# Mutating a nanobody against a GOLPH3/VPS74 family protein

A tyrosine on a loop stands out at this site, the only aromatic residue on a largely helical surface rich in alanine, valine and leucine. The target was a GOLPH3/VPS74 family protein from Cellulosimicrobium cellulans, and the binder a 115-residue nanobody.

Target sequence: MLILEDYLLLTLDDATGKAVVDSSYREQVAAGALLVELALLGRADLAGDGDGGRVGRIVVRDASPTGNGLLDEALDVVRSKEGAKPKALVGPIAKLKPAARAVASLADRGVLRREEGRVLGIFPTTRWPAADSRHEDAVRGDLWRVLVGGEQPGERTAALVAILAATGQAGRV

Starting nanobody: QVQLQESGGGLVQAGGSLRLSCAASGSISNFLSLTWYRQAPGKQREWVATMLGKFLELYASSVEGRFTLSRDNAKNTVYLQMNSLKPEDTAVYYCNLILGSTIYWGQGTQVTVSS

The two are predicted to dock like this:
């Protein structure tokens, strides 16, 4: 499970499969979540003093495949922007539609279910209700222990808290 | 163990500007997030802005276009530039840092915007 996938499970309404967060930010937040995961995997970073480039510019630490197609596409964008300012990454990665693709992947794996419907009887809609909520429930349990119980988070849970905080959603989940 | 110190608050007239600082006692070059929250008396804490994973800056709709994040890694400091301030921006502003597996909070700095 990607950190992005855990974020999406927490921020989709289980009964309706609709996003709780405004769609205008959803793909940008998804891009940020992929970048956080690439950084945690040791693939993407910013240049420091010993790196031979300008400090604070994009550097690829390890270009090898991650084993996940969406992460690998994001890594390709990072490679294409090596040496640029970090802000150059979010737009191109968001254009990959990582949130929409991750939701579809979760449905293909039986975690979510794809539903096609209509509003006003004629306008097509797509919804993603939970098909199996066991992983989402486990993730919510980990968040509860950290946010309410005061337990030290693991690295993955800390990253998830950071993404939820970035969208003002830590209290909703 | 990192300590956070907010500074730069104060009294300013509506339309004015302030720059808040969140200074860390140790390196923050690899933070997961640095977030500004604010809390007015009698109100719940409100998210203001986040620098996520060094790559993404997000802002609450109430401050977008007026507030800007920036960072100075050499000083282990993140800034919140607040322009076009309004009386409704009056609050104690807190910074929150997630670094590795640890969550740090500052003590807060008061911002007061008079009409």
């Amino acid at each position: 499970m990607l950190i992005l996938e855990d974020y999406l499970l927490l921020t989709l309404d289980d009964a309706t499969g609709k996003a709780v967060v405004d769609s205008s930010y959803r793909e940008q937040v998804a891009a940020g979540a992929l970048l956080v995961e690439l950084a945690l995997l040791g693939r993407a970073d910013l240049a420091g003093d010993g790196d031979g480039g300008r400090v604070g510019r994009i550097v690829v630490r390890d270009a090898s495949p991650t084993g996940n197609g969406l992460l690998d596409e994001a890594l390709d964008v990072v490679r294409s922007k090596e040496g640029a300012k970090p802000k150059a990454l979010v737009g191109p990665i968001a254009k990959l539609k990582p949130a929409a693709r991750a939701v579809a992947s979760l449905a293909d794996r039986g975690v979510l279910r794809r539903e096609e419907g209509r509003v006003l009887g004629i306008f097509p809609t797509t919804r993603w209700p939970a098909a199996d909520s066991r992983h989402e429930d486990a993730v919510r349990g980990d968040l509860w222990r950290v946010l309410v119980g005061g337990e030290q988070p693991g690295e993955r849970t800390a990253a998830l808290v950071a993404i939820l905080a970035a969208t003002g959603q830590a209290g909703r989940v | 163990q990192v300590q956070l110190q907010e500074s730069g608050g104060g009294l300013v007239q509506a339309g004015g500007s302030l720059r808040l600082s969140c200074a860390a006692s140790g390196s923050i070059s690899n933070f997961l997030s640095l977030t500004w929250y604010r809390q007015a008396p009698g109100k719940q804490r409100e998210w203001v802005a986040t620098m996520l994973g060094k790559f993404l800056e997000l802002y609450a709709s109430s401050v977008e276009g007026r507030f800007t994040l920036s960072r100075d890694n050499a000083k282990n400091t993140v800034y919140l530039q607040m322009n076009s301030l309004k009386p409704e921006d009056t609050a104690v502003y807190y910074c929150n840092l997630i670094l590795g597996s640890t969550i740090y909070w500052g003590q807060g700095t008061q911002v007061t915007v008079s009409s």

All structures and binding effects here were computed, not measured. Numbering runs sequentially along each chain rather than by an antibody scheme. A script chose the nanobody mutations, applying each round to the best design so far, the template.

At the start, the binder's CDR2 laid L52, F55, L56 and L58 against mostly nonpolar target residues. CDR1 and CDR3 met the helix carrying target A158 and A162.

## Round 1: L52→S and L58→I

Predicted binding after L52→S and L58→I, both in CDR2, was greatly reduced. Binder L52 had nestled among target G32, V36, A162, I163 and A166, while L58 touched target Y25, V29 and A166. The variant could not be placed reliably. Serine may be too small and polar for that hollow, though neither mutation was tested alone.

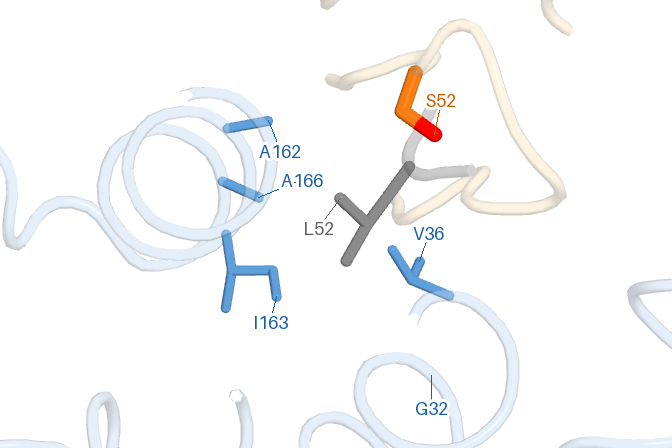
L52→S near target G32, V36, A162, I163 and A166, with the old side chain gray, the new one orange and target residues blue. Throughout, dashed lines are the polar contacts of just the one model drawn; the text counts only contacts that most of the models share.

## Round 2: S33→D and S101→D

Modelled affinity after S33→D in CDR1 and S101→D in CDR3 fell steeply. Binder S33 had rested on target A162, and S101 had hydrogen-bonded to target Q152 and P153. No trustworthy complex emerged, perhaps because carboxylates are costly to bury without positive partners.

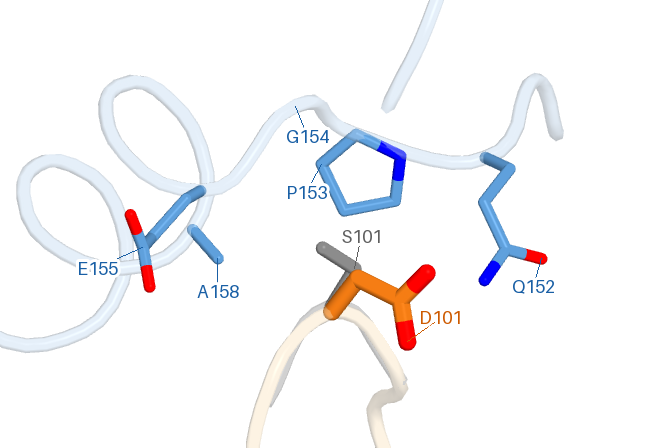
S101→D, laid onto the earlier pose, near target Q152, P153 and E155.

## Round 3: L52→K and L58→T

Under the CDR2 mutations L52→K and L58→T, predicted affinity went far down. Both leucines had made nonpolar contacts, and their replacements' positions were uncertain. A charged lysine facing target V36 and I163 was the likelier problem, judging by chemistry.

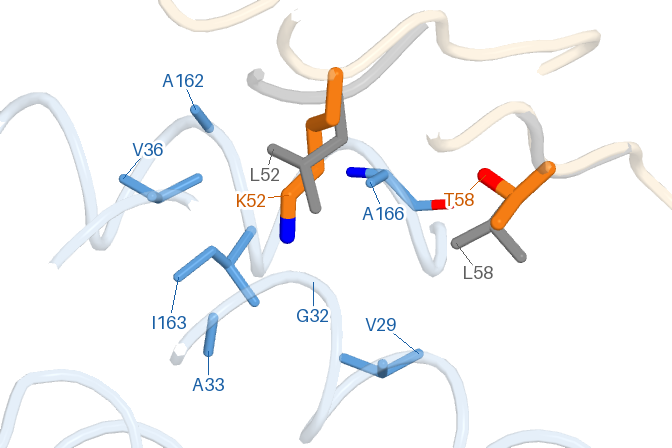
L52→K and L58→T, laid onto the earlier pose, near target V29, V36, I163 and A166.

## Round 4: G100→R

The G100→R variant, changed in CDR3, was predicted to bind about as well as the template, which stayed in place. Like the glycine, the arginine only grazed target A158. Elsewhere, binder W47 and T102 lost their hydrogen bonds to the target.

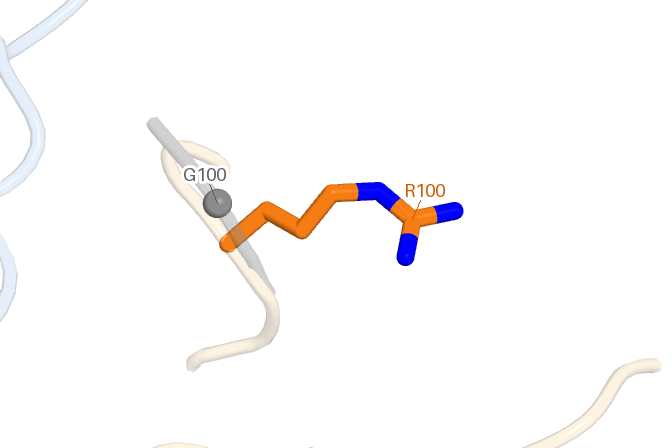
G100→R, with no target residue near enough to draw.

## Round 5: I98→E

With I98→E in CDR3, the binder's modelled hold loosened drastically. The isoleucine had covered target A158, V161 and A162, and the mutant found no dependable placement. Those hydrocarbon side chains probably offered a glutamate nothing in exchange for the water it would shed.

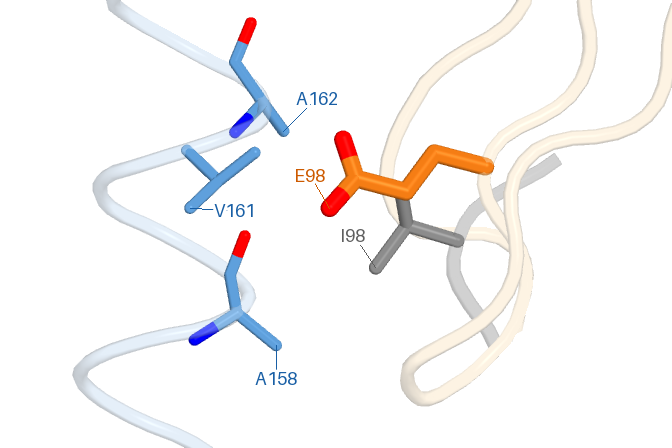
I98→E beside target A158, V161 and A162.

## Round 6: S33→R and K54→L

The computed interface for S33→R in CDR1 with K54→L in CDR2 was far worse than the template's. Binder S33 had touched target A162, while K54 lay against target L46 and formed a salt bridge with target D45. Crowding by arginine or loss of that charge pair could have mattered, but there was no reliable structure to check.

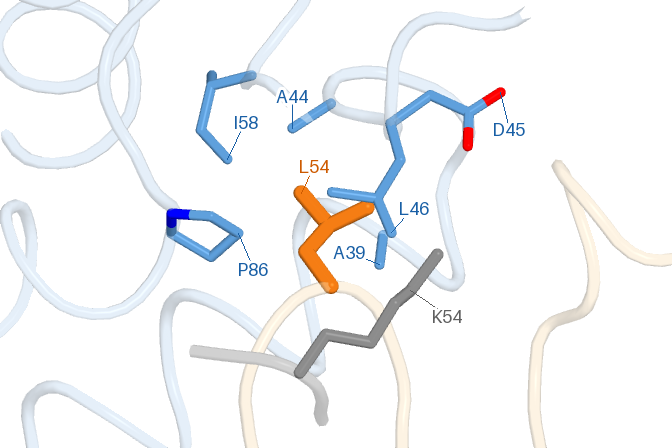
K54→L near target D45, L46 and P86.

## Round 7: L56→F and E57→T

Expected binding after L56→F and E57→T in CDR2 was reduced. Binder L56 had contacted target G32 and V90, whereas E57 had no consistent partner. The new arrangement was uncertain, so a poor fit for the larger ring is only a guess.

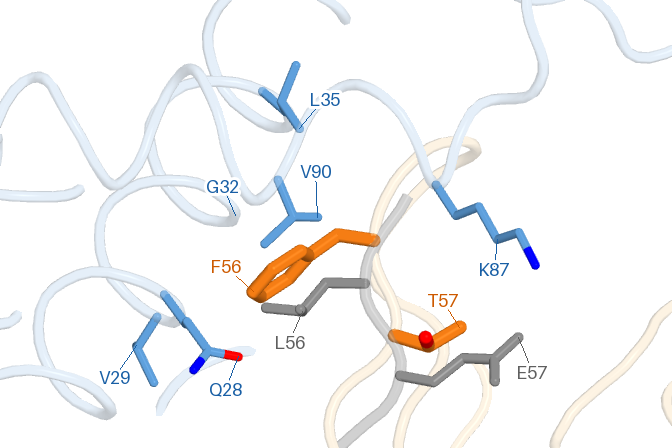
L56→F and E57→T near target G32, K87 and V90.

## Round 8: S29→R

Predicted affinity after S29→R in CDR1 improved, and this variant replaced the starting design as template. The serine had made no lasting contact. Arginine reached a salt bridge with target D45 and a hydrogen bond to the backbone of target L46, which apparently outweighed the like charge of nearby target R61.

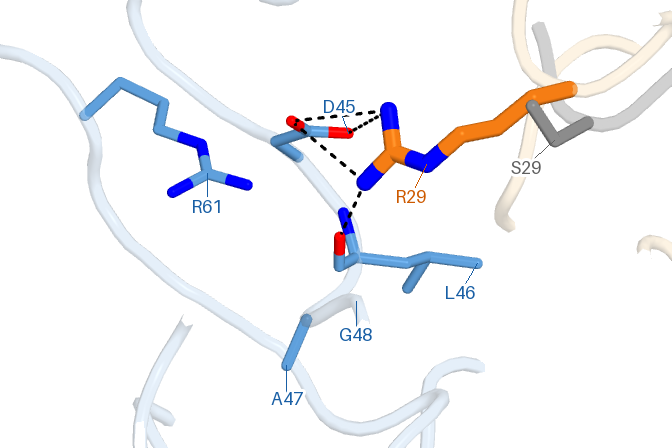
S29→R near target D45, L46, A47 and R61.

## Round 9: L58→T and T102→G

Under L58→T in CDR2 and T102→G in CDR3, computed affinity went up, and both were carried forward. In the template, binder L58 touched only target A166. Threonine hydrogen-bonded to that residue's backbone and leaned on target Y25, while binder T50 gained a hydrogen bond to the backbone of target A165. Binder position 102 remained peripheral. The new bonds may explain the gain, although this round could not separate the mutations.

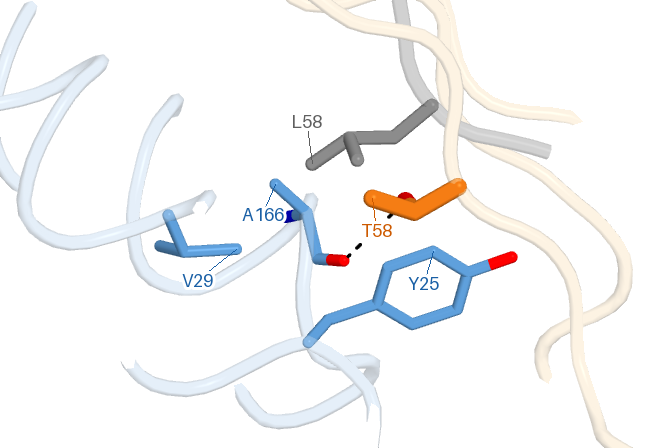
L58→T beside target Y25, V29 and A166.

## Round 10: L56→D

The CDR2 variant L56→D was predicted to bind much worse. The leucine had by now settled against target Q28 and V29, whereas aspartate touched only target V90. A short, charged side chain seemed a poor substitute for nonpolar cover on that helix.

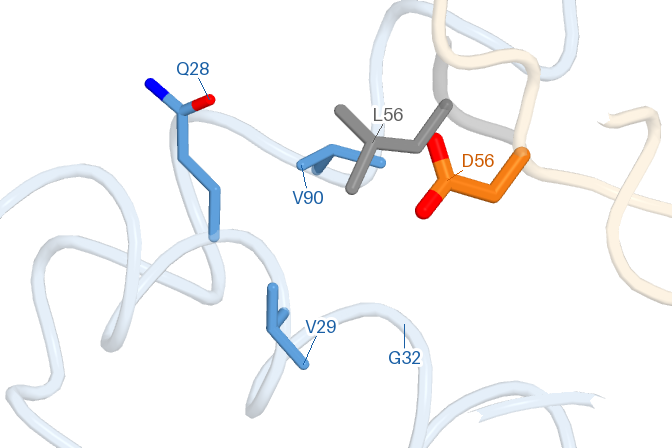
L56→D near target Q28, V29, G32 and V90.

## Round 11: T58→W and Y59→V

With T58→W and Y59→V in CDR2, the predicted grip weakened greatly. Tryptophan still touched target A166 but lacked the hydrogen bond to it and the contact with target Y25. The binder's backbone at position 59 also lost its bond to that tyrosine. Framework W47 lost contacts too, suggesting that this whole edge had shifted.

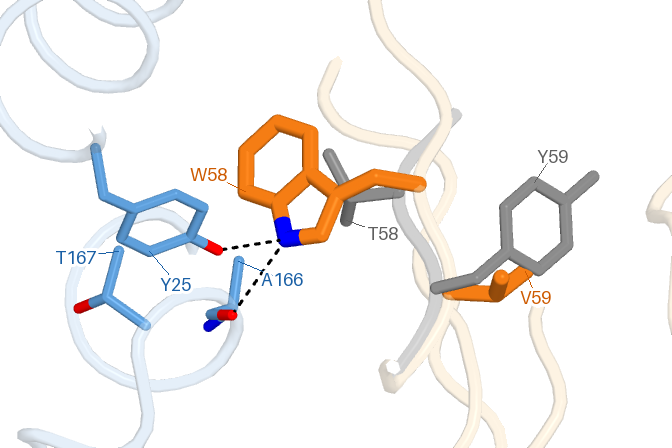
T58→W and Y59→V near target Y25, A166 and T167, with the old binder laid onto the new pose.

## Round 12: G100→R

The modelled interface for G100→R in CDR3 was better than the template's, and the mutation was kept. Where glycine had only brushed the target, arginine lay against target L40 and formed a salt bridge with target E155. The same mutation had made little difference in round 4, so the changes adopted since may have brought these partners within reach.

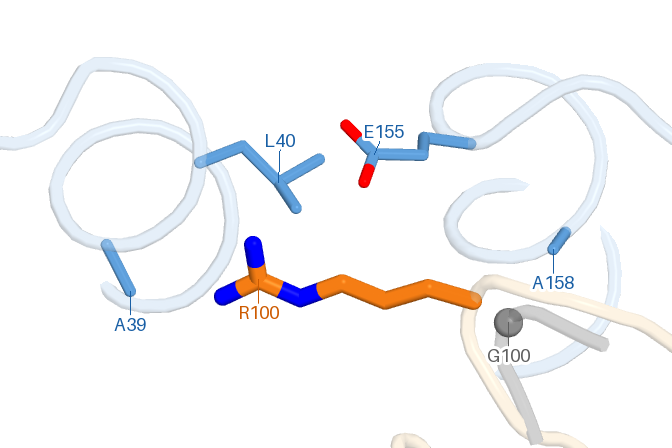
G100→R near target A39, L40, E155 and A158.

## Round 13: F55→R and L99→Q

Computed binding after F55→R in CDR2 and L99→Q in CDR3 was sharply reduced. Binder F55 had sat against target L35 and P86, while L99 hardly reached target A158. No convincing complex was obtained. Putting a charge on the ring's nonpolar patch is a plausible but unproven cause.

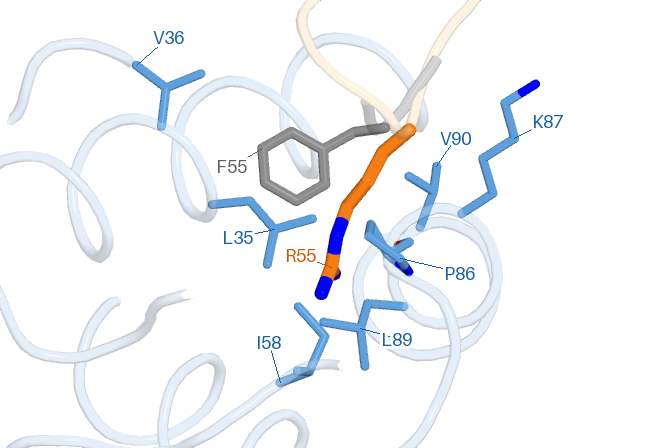
F55→R, laid onto the earlier pose, near target L35, P86 and K87.

## Round 14: T50→N and F55→I

Predicted affinity after T50→N and F55→I in CDR2 was essentially unchanged, and neither was adopted. Asparagine stayed against target A165 and A166 without threonine's hydrogen bond. Isoleucine retained target L35 but lost target P86, suggesting that an aromatic ring was not essential there.

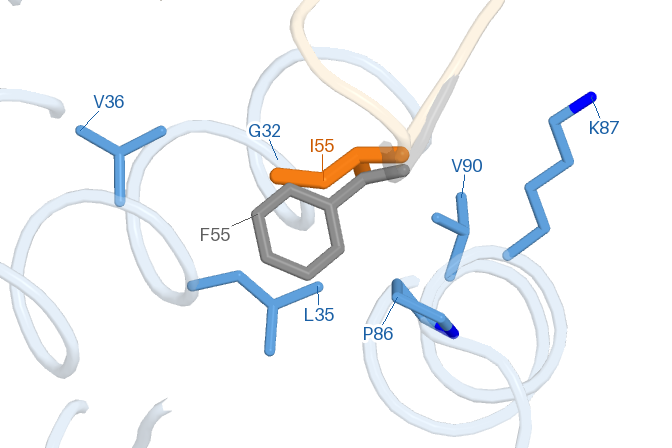
F55→I near target L35, V36 and P86.

## Round 15: T58→L

Under T58→L, a reversion in CDR2, modelled affinity dropped a long way. Leucine still touched target A166 but gave up the hydrogen bond to its backbone and the contact with target Y25. This single mutation isolated the threonine's value, which likely came from a compact side chain with a well-placed hydroxyl.

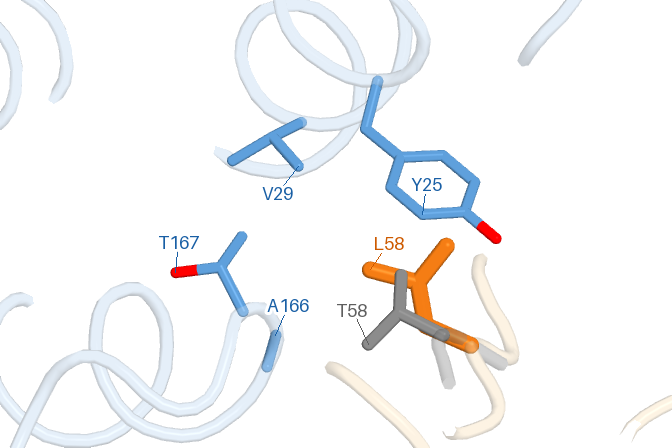
T58→L near target Y25, V29, A166 and T167.

## Round 16: G53→L and R100→G

The variant with G53→L in CDR2 and R100→G in CDR3 was expected to bind far worse. Removing the arginine cost the contacts with target L40 and E155. The new leucine reached target V36, but neighbouring binder L52 lost target G32 and I163, so either mutation could have contributed.

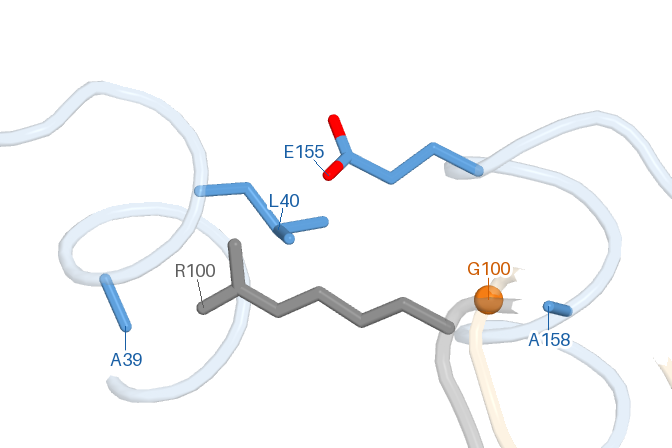
R100→G near target A39, L40, E155 and A158.

## Round 17: K54→P and I98→V

With K54→P in CDR2 and I98→V in CDR3, the predicted hold tightened, and both were kept. Proline preserved the contacts with target L46 and P86, while valine retained target A158 and A162 but lost V161. Those contacts alone do not explain the gain. CDR2 may have settled better, since binder L52 and F55 picked up target V36, and binder L56 picked up target V90.

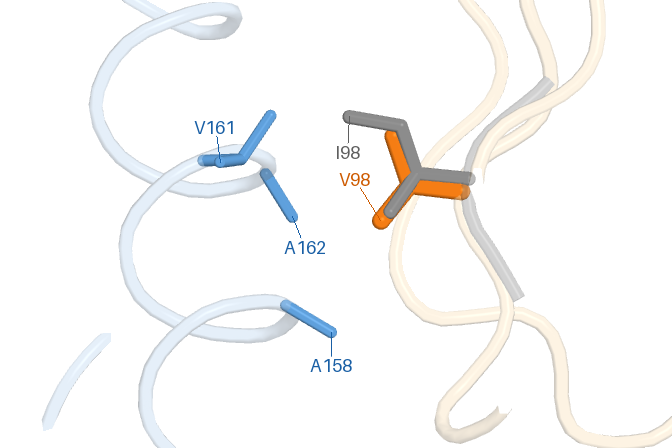
I98→V beside target A158, V161 and A162.

## The resulting design

The round 17 variant was the best overall, with predicted binding far better than at the start. It carried S29→R, K54→P, L58→T, I98→V, G100→R and T102→G.

Final sequence: QVQLQESGGGLVQAGGSLRLSCAASGSIRNFLSLTWYRQAPGKQREWVATMLGPFLETYASSVEGRFTLSRDNAKNTVYLQMNSLKPEDTAVYYCNLVLRSGIYWGQGTQVTVSS

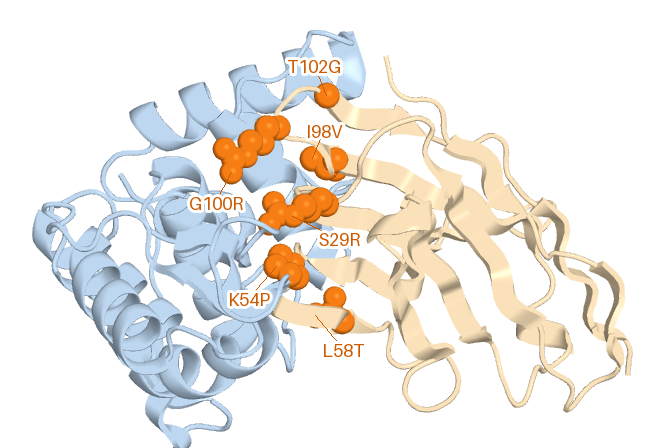
The whole final complex, with the target pale blue, the binder pale orange and side chains that differ from the start as orange spheres.

## What this target wants from a binder

The predictions favored a nonpolar centre. Binder L52 bridged the helices bearing target V36 and I163, flanked by F55 and L56, while isoleucine or valine at binder position 98 covered target A158 and A162. Isoleucine at 55 and proline at 54 also suited the binder, though each was tested only in a pair.

Around that centre, they favored polar groups with specific partners. Threonine at binder position 58 bonded to the backbone of target A166 beside target Y25. Binder R100 paired with target E155, but only in the later template. Binder R29 ended up bonded to the backbone of target L46 and A47, its initial salt bridge gone.

The models argued against acidic residues at binder positions 56 and 98, and against returning 58 to leucine. Paired mutations also cast doubt on serine or lysine at 52, charges at 33, 55 and 101, and tryptophan at 58. Added charge was favored only where a long side chain could reach a polar partner outside the nonpolar centre.